# Shaping an antibody against a DUF4222 protein

The target is a DUF4222 domain-containing protein from Enterobacteriaceae. Its site combines an exposed loop, adjoining strands and a glutamate-rich helical face.

Target sequence: MFSLVQRGQLYADDNGWPVIIYDCDARRVVCRRENGRLRPVSIGEFNGRFERLEHDEYRQIKAEMAQEENIKNLRALRGRSG

Starting antibody Fv: VH: QVQLQESGPGLVKPSETLSLTCTVSGFSVGNYIWHWVRQAPGKGLEWLGVIDYSGNTNYNTPFTSRLTISVDTSKNQFSLKLSSVTAADTAVYYCARLKVRTFRHWGQGTLVTVSS VL: EIVLTQSPDFQSVTPKEKVTITCRASQSVFGWLHWYQQKPDQSPKLLIKHAKFLLSGIPSRFSGSGSGTDFTLTINSLEAEDAATYYCQQMREKPFTFGQGTKLEIK

Predicted structure:
């Protein structure tokens, strides 16, 4: 049984990053990234490369993105002279 | 239903080129990311390299000078060539499909022995 | 390159016992750590993705935990069919690497 892709559903994109379904039709799915940018993908690409996430999976990956950004910021501070 | 099947010679002489093909059914080979992984007898798994849907490759460091991964969309296949083989290259070779940073689909594996 | 070190290398186990296998990464892989099962003469089979999420069709006796550098695979009540070699794998960055494997045998 195949579920209909619907606005608001949570997915991992082809790189494993969290996206939310913004819009879809018979030809394409439009995903919203964490930075707010929209990414249209064809139905074939979406079905073959994206994966539906449960809510806890989505939250975990999103938290890891935030942690990675925090570590990057701490490294930039420590890289300063003095 | 997705099927990956490795094929090629089971015996290769030292210094020659090991050549394997992975035949893909159920998917168009040009739409996905494909990997090769190997396993020496009694040993662990070793990632060899990847080819993406744009034809870009990335190879594990010890293999950068000897490994070529390529795609043939007309035959729905992708392939591996490993040049200048030695006995250390004796292994079971697997093809694998990447989806969302996991290897969901693996071929059955094919043993290649490098021997005089 | 990220080195994954599993423990133990080998374990002989009585059915119904709890089994714990660990995987330690040389640097953070966040949650991009996967667990595979490989039985003799078979290709590896993905059990757990992203540290703790079971694949469809995998028995609930399997579980995974951890993030960053320290990860654990647990089998809560070992069955005879679980005799296999288990590998962790990181896919945080290339080259993708595997742990050296943990072989489980039935007593």
């Amino acid at each position: 049984m195949f579920s209909l892709v619907q606005r608001g559903q949570l997915y991992a994109d082809d790189n494993g990053w969290p996206v939310i379904i913004y819009d879809c039709d018979a030809r394409r799915v439009v995903c919203r990234r964490e930075n707010g940018r929209l990414r249209p993908v064809s139905i074939g690409e979406f079905n073959g490369r994206f994966e539906r996430l449960e809510h806890d999976e989505y939250r975990q990956i999103k938290a890891e993105m935030a942690q990675e950004e925090n570590i990057k910021n701490l490294r930039a501070l420590r890289g300063r002279s003095g | 239903q997705v099927q990956l099947q490795e094929s090629g010679p089971g015996l290769v002489k030292p210094s020659e080129t090991l050549s394997l093909t992975c035949t893909v059914s159920g998917f168009s080979v040009g739409n996905y990311i494909w990997h090769w992984v190997r396993q020496a007898p009694g040993k662990g798994l070793e990632w060899l390299g990847v080819i993406d849907y744009s034809g870009n490759t990335n190879y594990n460091t010890p293999f950068t000078s000897r490994l070529t991964i390529s795609v043939d969309t007309s035959k729905n296949q992708f392939s591996l060539k490993l040049s200048s083989v030695t006995a250390a290259d004796t292994a079971v070779y697997y093809c694998a499909r990447l989806k969302v940073r996991t290897f969901r689909h693996w071929g059955q594996g094919t043993l290649v022995t490098v021997s005089s | 390159e990220i080195v994954l070190t599993q423990s133990p290398d080998f374990q002989s186990v009585t059915p119904k016992e709890k089994v714990t296998i660990t995987c330690r990464a040389s640097q953070s892989v966040f949650g991009w750590l996967h667990w595979y099962q490989q039985k003799p003469d078979q290709s590896p089979k993905l059990l757990i993705k992203h540290a703790k999420f079971l694949l469809s069709g995998i028995p609930s006796r399997f579980s995974g935990s951890g993030s960053g550098t320290d990860f654990t695979l647990t089998i809560n009540s070992l069955e005879a069919e679980d005799a296999a070699t288990y590998y962790c794998q990181q896919m945080r960055e290339k080259p993708f690497t595997f742990g050296q494997g943990t072989k489980l045998e039935i007593k």

All structures and outcomes here come from computation, not measurement. Numbering is sequential along each chain. Binder residues are marked VH or VL, and unmarked residues belong to the target.

Initially, VH meets the target around Asp14, Asn15, Arg49 and Glu51, while VL follows the helical face from Asp56 to Ile71. Each candidate is made from and compared with the parent, the best design so far.

## VL R92G

Q: What does removing this CDR-L3 side chain do?

A: Predicted affinity is much higher, and this candidate becomes the parent. Glycine gives up arginine's salt bridge to Glu68. Elsewhere, VH Lys99 gains packing and a salt bridge with Glu51, and VH Tyr53 settles against Asp14, although VL packing on Gly16 and Gln60 diminishes. Less bulk or a freer backbone may let the antibody seat better.

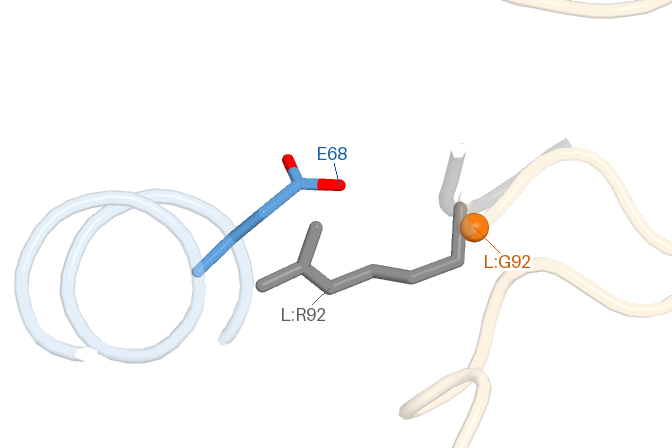
VL R92G near Glu68, with the old binder overlaid on the new pose (old side chain gray, new orange, target blue). The close-ups each come from a single predicted structure, whose polar contacts are dashed; the discussion ignores those that don't recur across predictions.

## VL F30L/G92D

Q: How do leucine in CDR-L1 and aspartate in CDR-L3 fare together?

A: The predicted effect is strongly negative. VL Leu30 keeps phenylalanine's contacts with Gln67 and Glu68 but loses Glu64 and Ile71. VL Asp92 brings negative charge beside Glu68, and CDR-H3 loses its backbone hydrogen bonds to Asp14. Repulsion is a plausible cause, though neither mutation is isolated.

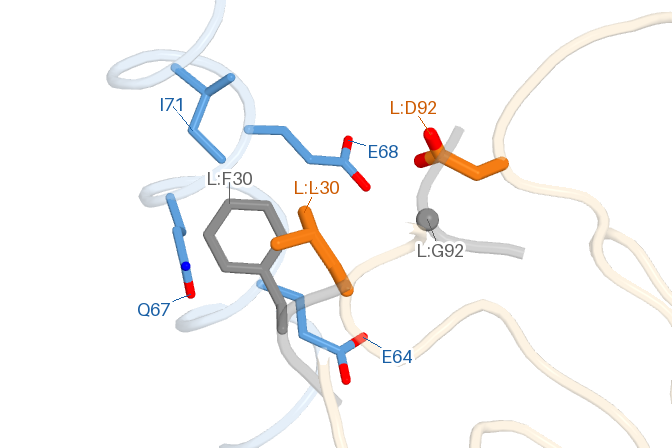
VL F30L/G92D with Glu64, Gln67, Glu68 and Ile71.

## VL W32F

Q: Can phenylalanine stand in for this tryptophan?

A: The candidate is expected to be a much weaker binder. VL Trp32 rests against Ile61, whereas the variant cannot be placed reliably. The larger indole may provide surface that a single ring cannot.

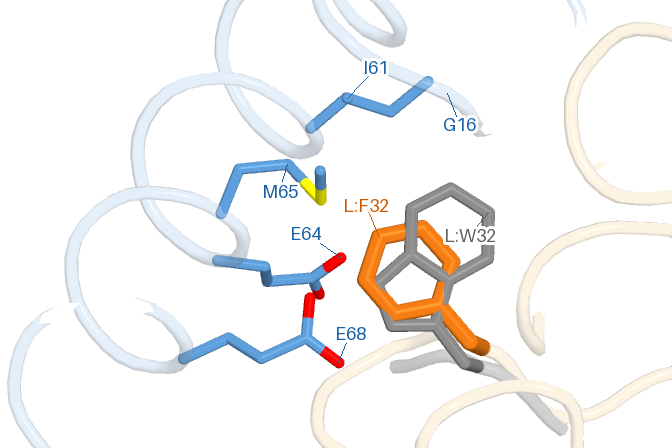
VL W32F overlaid on the parent's pose, with Gly16, Ile61, Glu64, Met65 and Glu68.

## VL F30H/G31T

Q: What follows from making CDR-L1 more polar?

A: Predicted affinity is far lower. In the parent, VL Phe30 lies along the helix and the VL Gly31 backbone hydrogen-bonds to Glu64. No dependable pose emerges for the variant, so poorer packing by histidine and crowding by threonine remain conjectures.

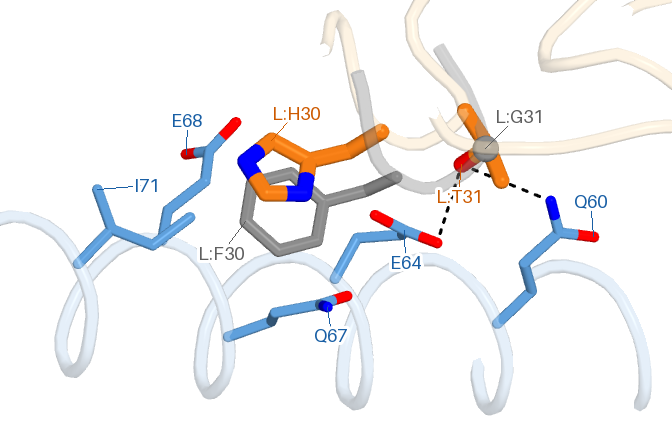
VL F30H/G31T with Gln60, Glu64, Gln67, Glu68 and Ile71.

## VH Y32D / VL G92D

Q: What does an added aspartate on each chain do?

A: This pair underperforms badly in silico. VH Asp32 largely loses tyrosine's packing on Gly48. VL Asp92 gains a salt bridge to Lys72 but sits near the like-charged Glu68, and the CDR-H3 backbone bonds to Asp14 disappear. The new bridge apparently cannot offset these costs.

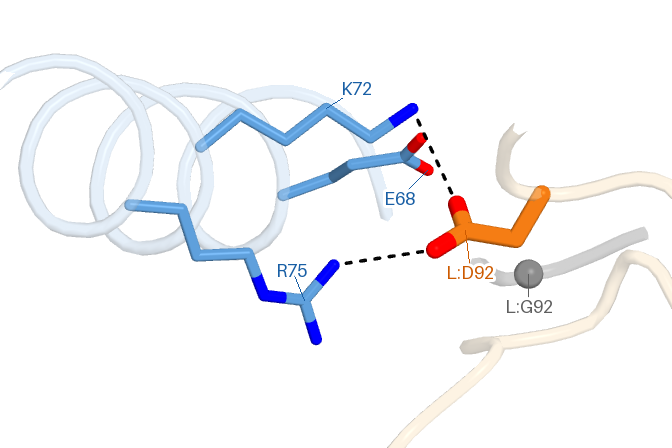
VL G92D with Glu68, Lys72 and Arg75.

## VH R97N / VL F53M

Q: How does a shorter CDR-H3 residue combine with methionine in CDR-L2?

A: The combination is predicted to be very harmful. VH Arg97 grazes Gly48, while asparagine makes no lasting contact. VL Phe53 covers Asp56, Glu57 and Gln60, but methionine retains only Glu57. VH Lys99 also leaves Glu51 for Arg49. Both reduced coverage and a shifted CDR-H3 could contribute.

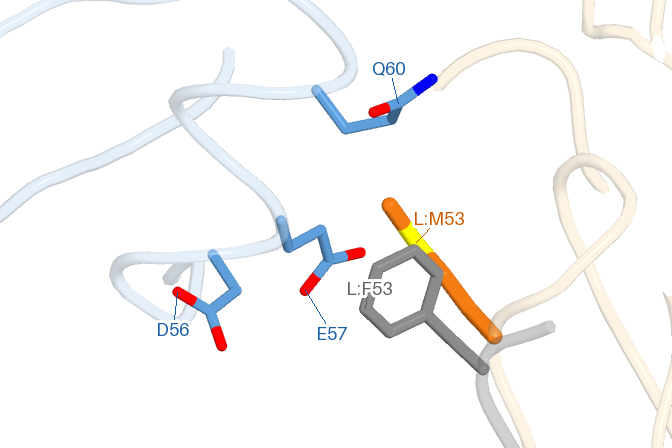
VL F53M with Asp56, Glu57 and Gln60.

## VH R97T/K99H

Q: What happens when threonine and histidine replace these basic residues?

A: A much weaker binder is expected. VH Thr97 loses the marginal Gly48 contact. VH His99, shorter than lysine and mostly neutral, lies against Arg49 instead of pairing with Glu51. The neighboring backbone bonds to Asp14 also vanish, suggesting a displaced loop.

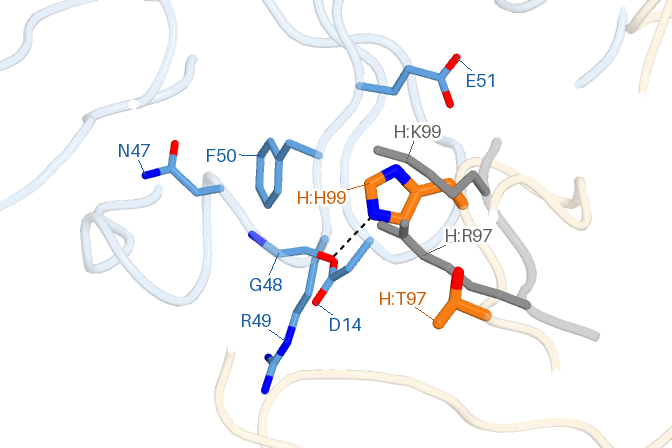
VH R97T/K99H with Asp14, Asn47, Gly48, Arg49, Phe50 and Glu51.

## VH R101L/R104G

Q: How does exchanging these CDR-H3 arginines for uncharged residues turn out?

A: The predicted effect is large and negative, with no trustworthy pose. In the parent, VH Arg101 lies against Asn15, bonds to the Asp14 backbone and pairs with Glu68, while VH Arg104 pairs with Glu51. Neither replacement can form a salt bridge, which probably matters on this acidic surface.

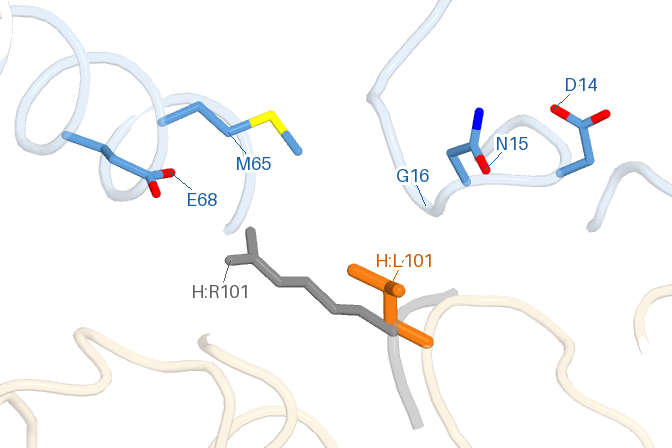
VH R101L with Asp14, Asn15, Gly16, Met65 and Glu68.

## VL W32Y

Q: Does tyrosine, with its hydroxyl, behave differently from phenylalanine here?

A: Predicted affinity is again far lower. The variant's placement is uncertain, so no substitute for tryptophan's Ile61 contact can be identified. Both smaller aromatics fare poorly, suggesting that the indole's size or shape matters.

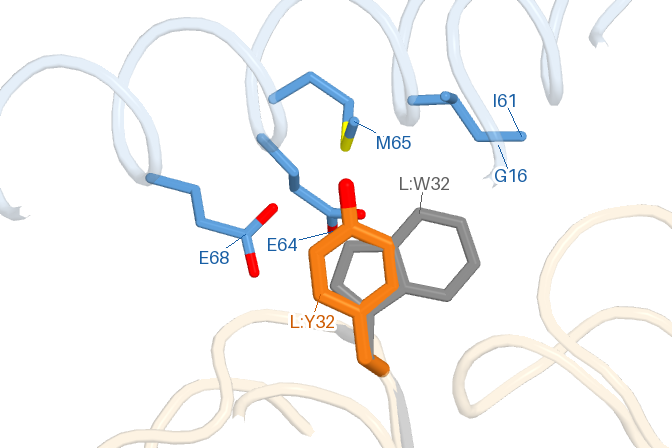
VL W32Y overlaid on the parent's pose, with Gly16, Ile61, Glu64, Met65 and Glu68.

## VL G31R/H50L

Q: What do arginine and leucine do opposite the acidic helix?

A: They underperform severely in silico. In the parent, the VL Gly31 backbone and VL His50 both hydrogen-bond to Glu64, and the histidine also touches Gln60 and Ile61. The variant has no reliable pose. Leucine's side chain cannot hydrogen-bond, and arginine may be too bulky despite its complementary charge.

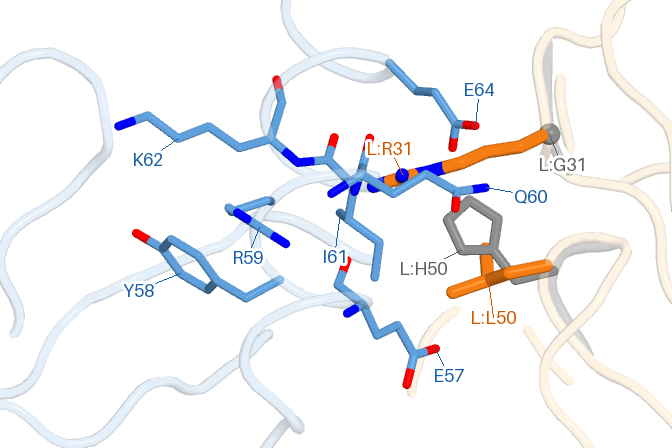
VL G31R/H50L overlaid on the parent's pose, with Glu57 through Lys62 and Glu64.

## VH V100L/R101S

Q: What if one CDR-H3 residue grows while its neighbor shrinks?

A: The change is predicted to be highly harmful, and the binding geometry is unresolved. VH Val100 normally fits against Ala12 and Glu51, and both original residues bond backbone to backbone with Asp14. Leucine may disturb that fit, while serine cannot reproduce arginine's bridge to Glu68.

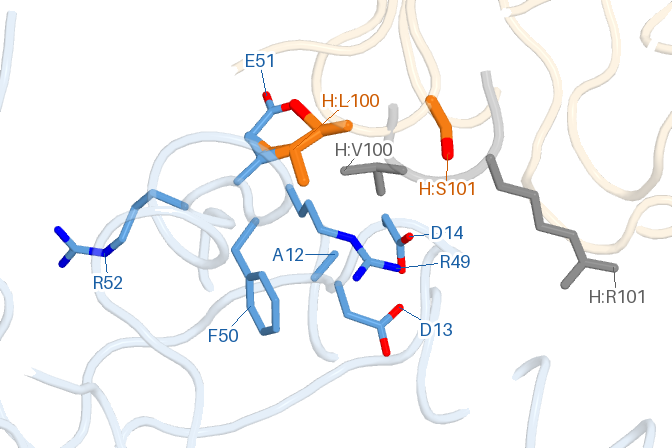
VH V100L/R101S with Ala12 through Asp14 and Arg49 through Arg52.

## VH I33K

Q: How does lysine fare beside the target's loop?

A: Predicted affinity is much lower. Isoleucine only brushes Asp14 and Asn15, whereas lysine hydrogen-bonds to Asn15. However, CDR-H3 loses its backbone bonds to Asp14 and the VH Lys99 bridge to Glu51. The new contact seems to come at the expense of the surrounding fit.

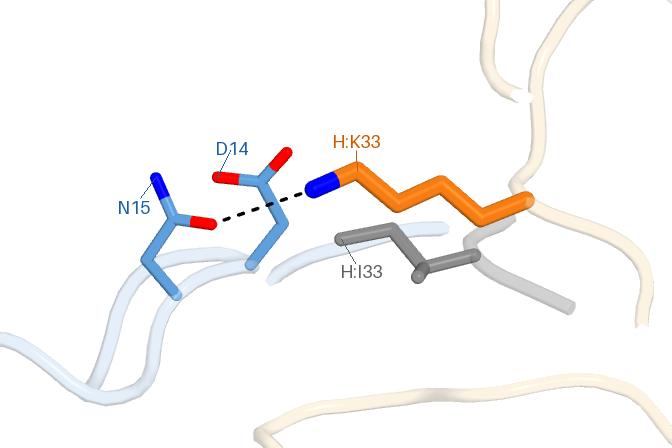
VH I33K with Asp14 and Asn15.

## VH I33Y

Q: What about tyrosine at the same position?

A: This too is expected to be a far weaker binder. Tyrosine adds packing on Asp14 and a hydrogen bond to Asn15, while VH Lys99 loses its Glu51 bridge. These contacts do not readily explain so large a drop. Longer side chains may fit poorly here.

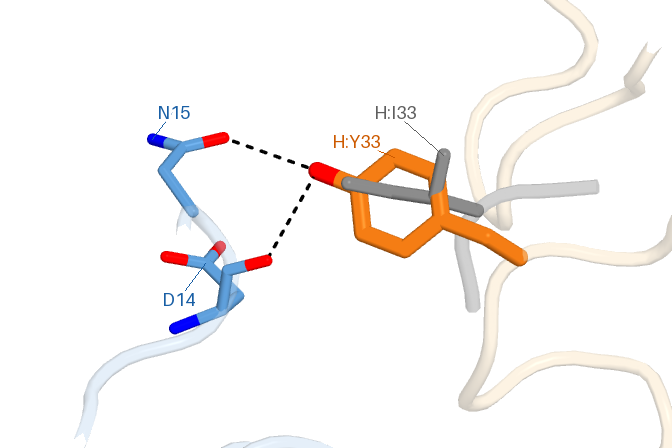
VH I33Y with Asp14 and Asn15.

## VH Y53Q

Q: Can glutamine take over from this CDR-H2 tyrosine?

A: The predicted effect is negative, though more moderate. Tyrosine hydrogen-bonds to Asp14 and lies against both Asp14 and Arg49, which glutamine scarcely reaches. VH Tyr32 picks up Arg49, but the VH Lys99 bridge is lost. Polarity alone apparently cannot replace the ring.

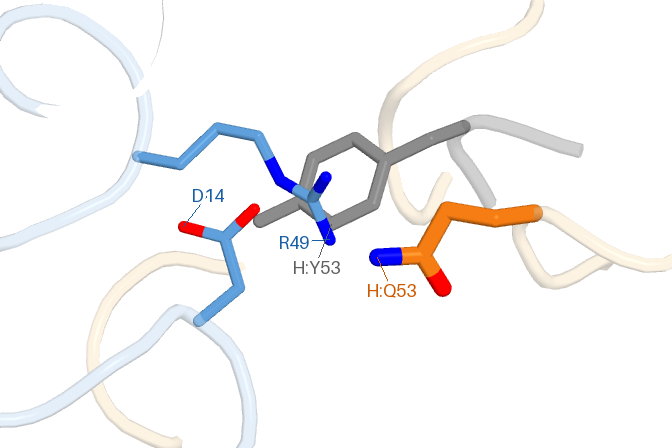
VH Y53Q with Asp14 and Arg49.

## VH Y53D / VL G31S

Q: How does aspartate there combine with serine in CDR-L1?

A: The candidate greatly underperforms in silico. VH Asp53 trades tyrosine's contacts for a salt bridge to Arg49. VL Ser31 keeps the backbone bond to Glu64 and adds hydrogen bonds to Gln60 and Glu64, while VH Lys99 leaves Glu51. Lost packing may outweigh the polar gains, and serine's own effect is unknown.

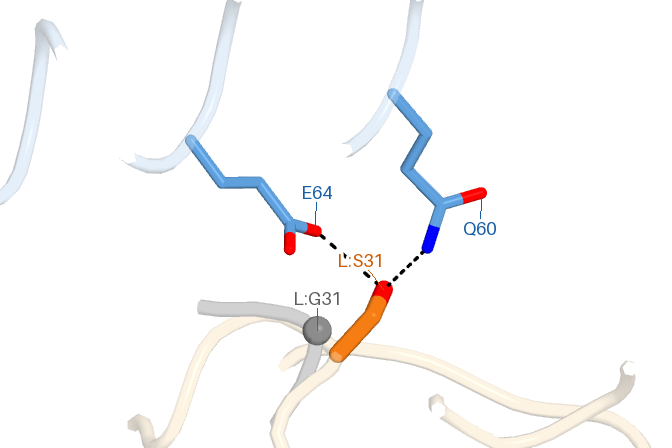
VL G31S with Gln60 and Glu64.

## VH L98Q / VL F30L

Q: What does glutamine in CDR-H3 do alongside leucine in CDR-L1?

A: The pair is predicted to be helpful and joins VL R92G in the new parent. Where VH Leu98 only skimmed the target loop, glutamine hydrogen-bonds to Asn15 and the Asp14 backbone. VL Leu30 loses Ile71 but retains Glu64, Gln67 and Glu68.

Glutamine's bonds plausibly drive the gain, though neither mutation is tested alone. VL His50 exchanges its Glu64 bond for a backbone bond with Gln60. The VH Lys99 salt bridge also disappears, so its loss alone is unlikely to explain earlier declines.

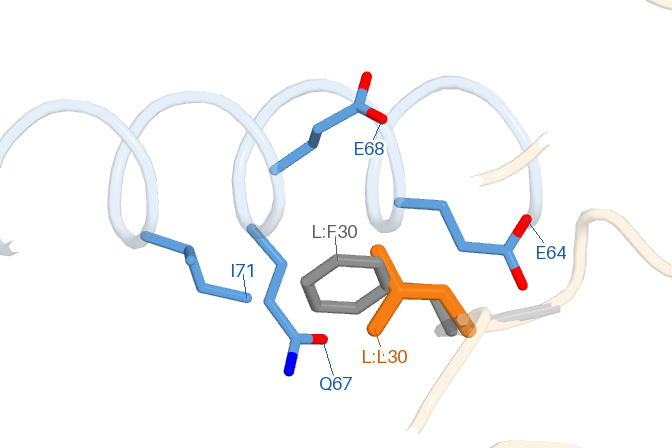
VL F30L with Glu64, Gln67, Glu68 and Ile71.

## VH G30S

Q: What does adding a small side chain in CDR-H1 change?

A: The mutation is predicted to be harmless but brings no clear gain, so the parent stays. Glycine and serine both make only glancing contact with Arg49, consistent with a peripheral position.

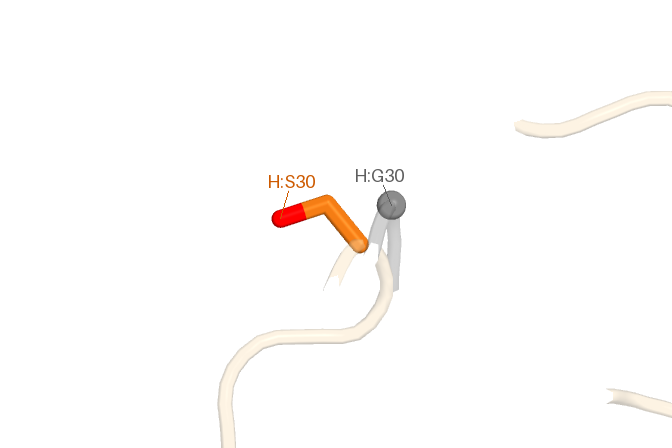
VH G30S, with no target residue close enough to draw.

## What this target wants from a binder

The best design carries VH L98Q and VL F30L/R92G. Its modelled interface is confident, and it is expected to be a much stronger binder than the starting antibody.

Final sequence: VH: QVQLQESGPGLVKPSETLSLTCTVSGFSVGNYIWHWVRQAPGKGLEWLGVIDYSGNTNYNTPFTSRLTISVDTSKNQFSLKLSSVTAADTAVYYCARQKVRTFRHWGQGTLVTVSS VL: EIVLTQSPDFQSVTPKEKVTITCRASQSVLGWLHWYQQKPDQSPKLLIKHAKFLLSGIPSRFSGSGSGTDFTLTINSLEAEDAATYYCQQMGEKPFTFGQGTKLEIK

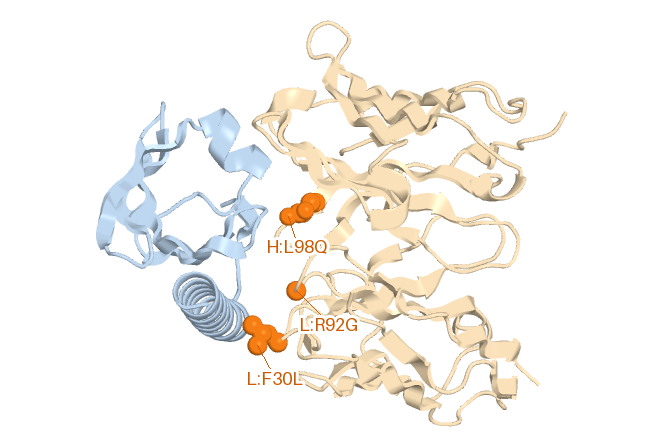
The final complex, with the target pale blue, the binder pale orange and the mutated side chains as orange spheres.

At the Asp14–Asn15 loop, the predictions favor a neutral hydrogen-bonding side chain, VH Gln98, beside the backbone bonds of VH Val100 and VH Arg101. Nearby they favor aromatics, with VH Tyr53 on Asp14 and Arg49, and VH Tyr32 on Gly48. Basic residues complement the glutamates: VH Arg101 meets Glu68, VH Arg104 meets Glu51, and VL Lys49 meets Glu51 and Glu57.

Along the helix, the predictions favor the large ring of VL Trp32 and the minimal VL Gly92. The best design also uses VL Gly31, polar VL His50, and hydrophobic VL Leu30 and VL Phe53, although these positions are only varied in pairs.

The predictions argue against acidic residues near Glu68, smaller rings replacing VL Trp32, longer side chains replacing VH Ile33, and stripping positive charge from CDR-H3. An extra hydrogen bond or salt bridge appears worthwhile only when the surrounding fit survives.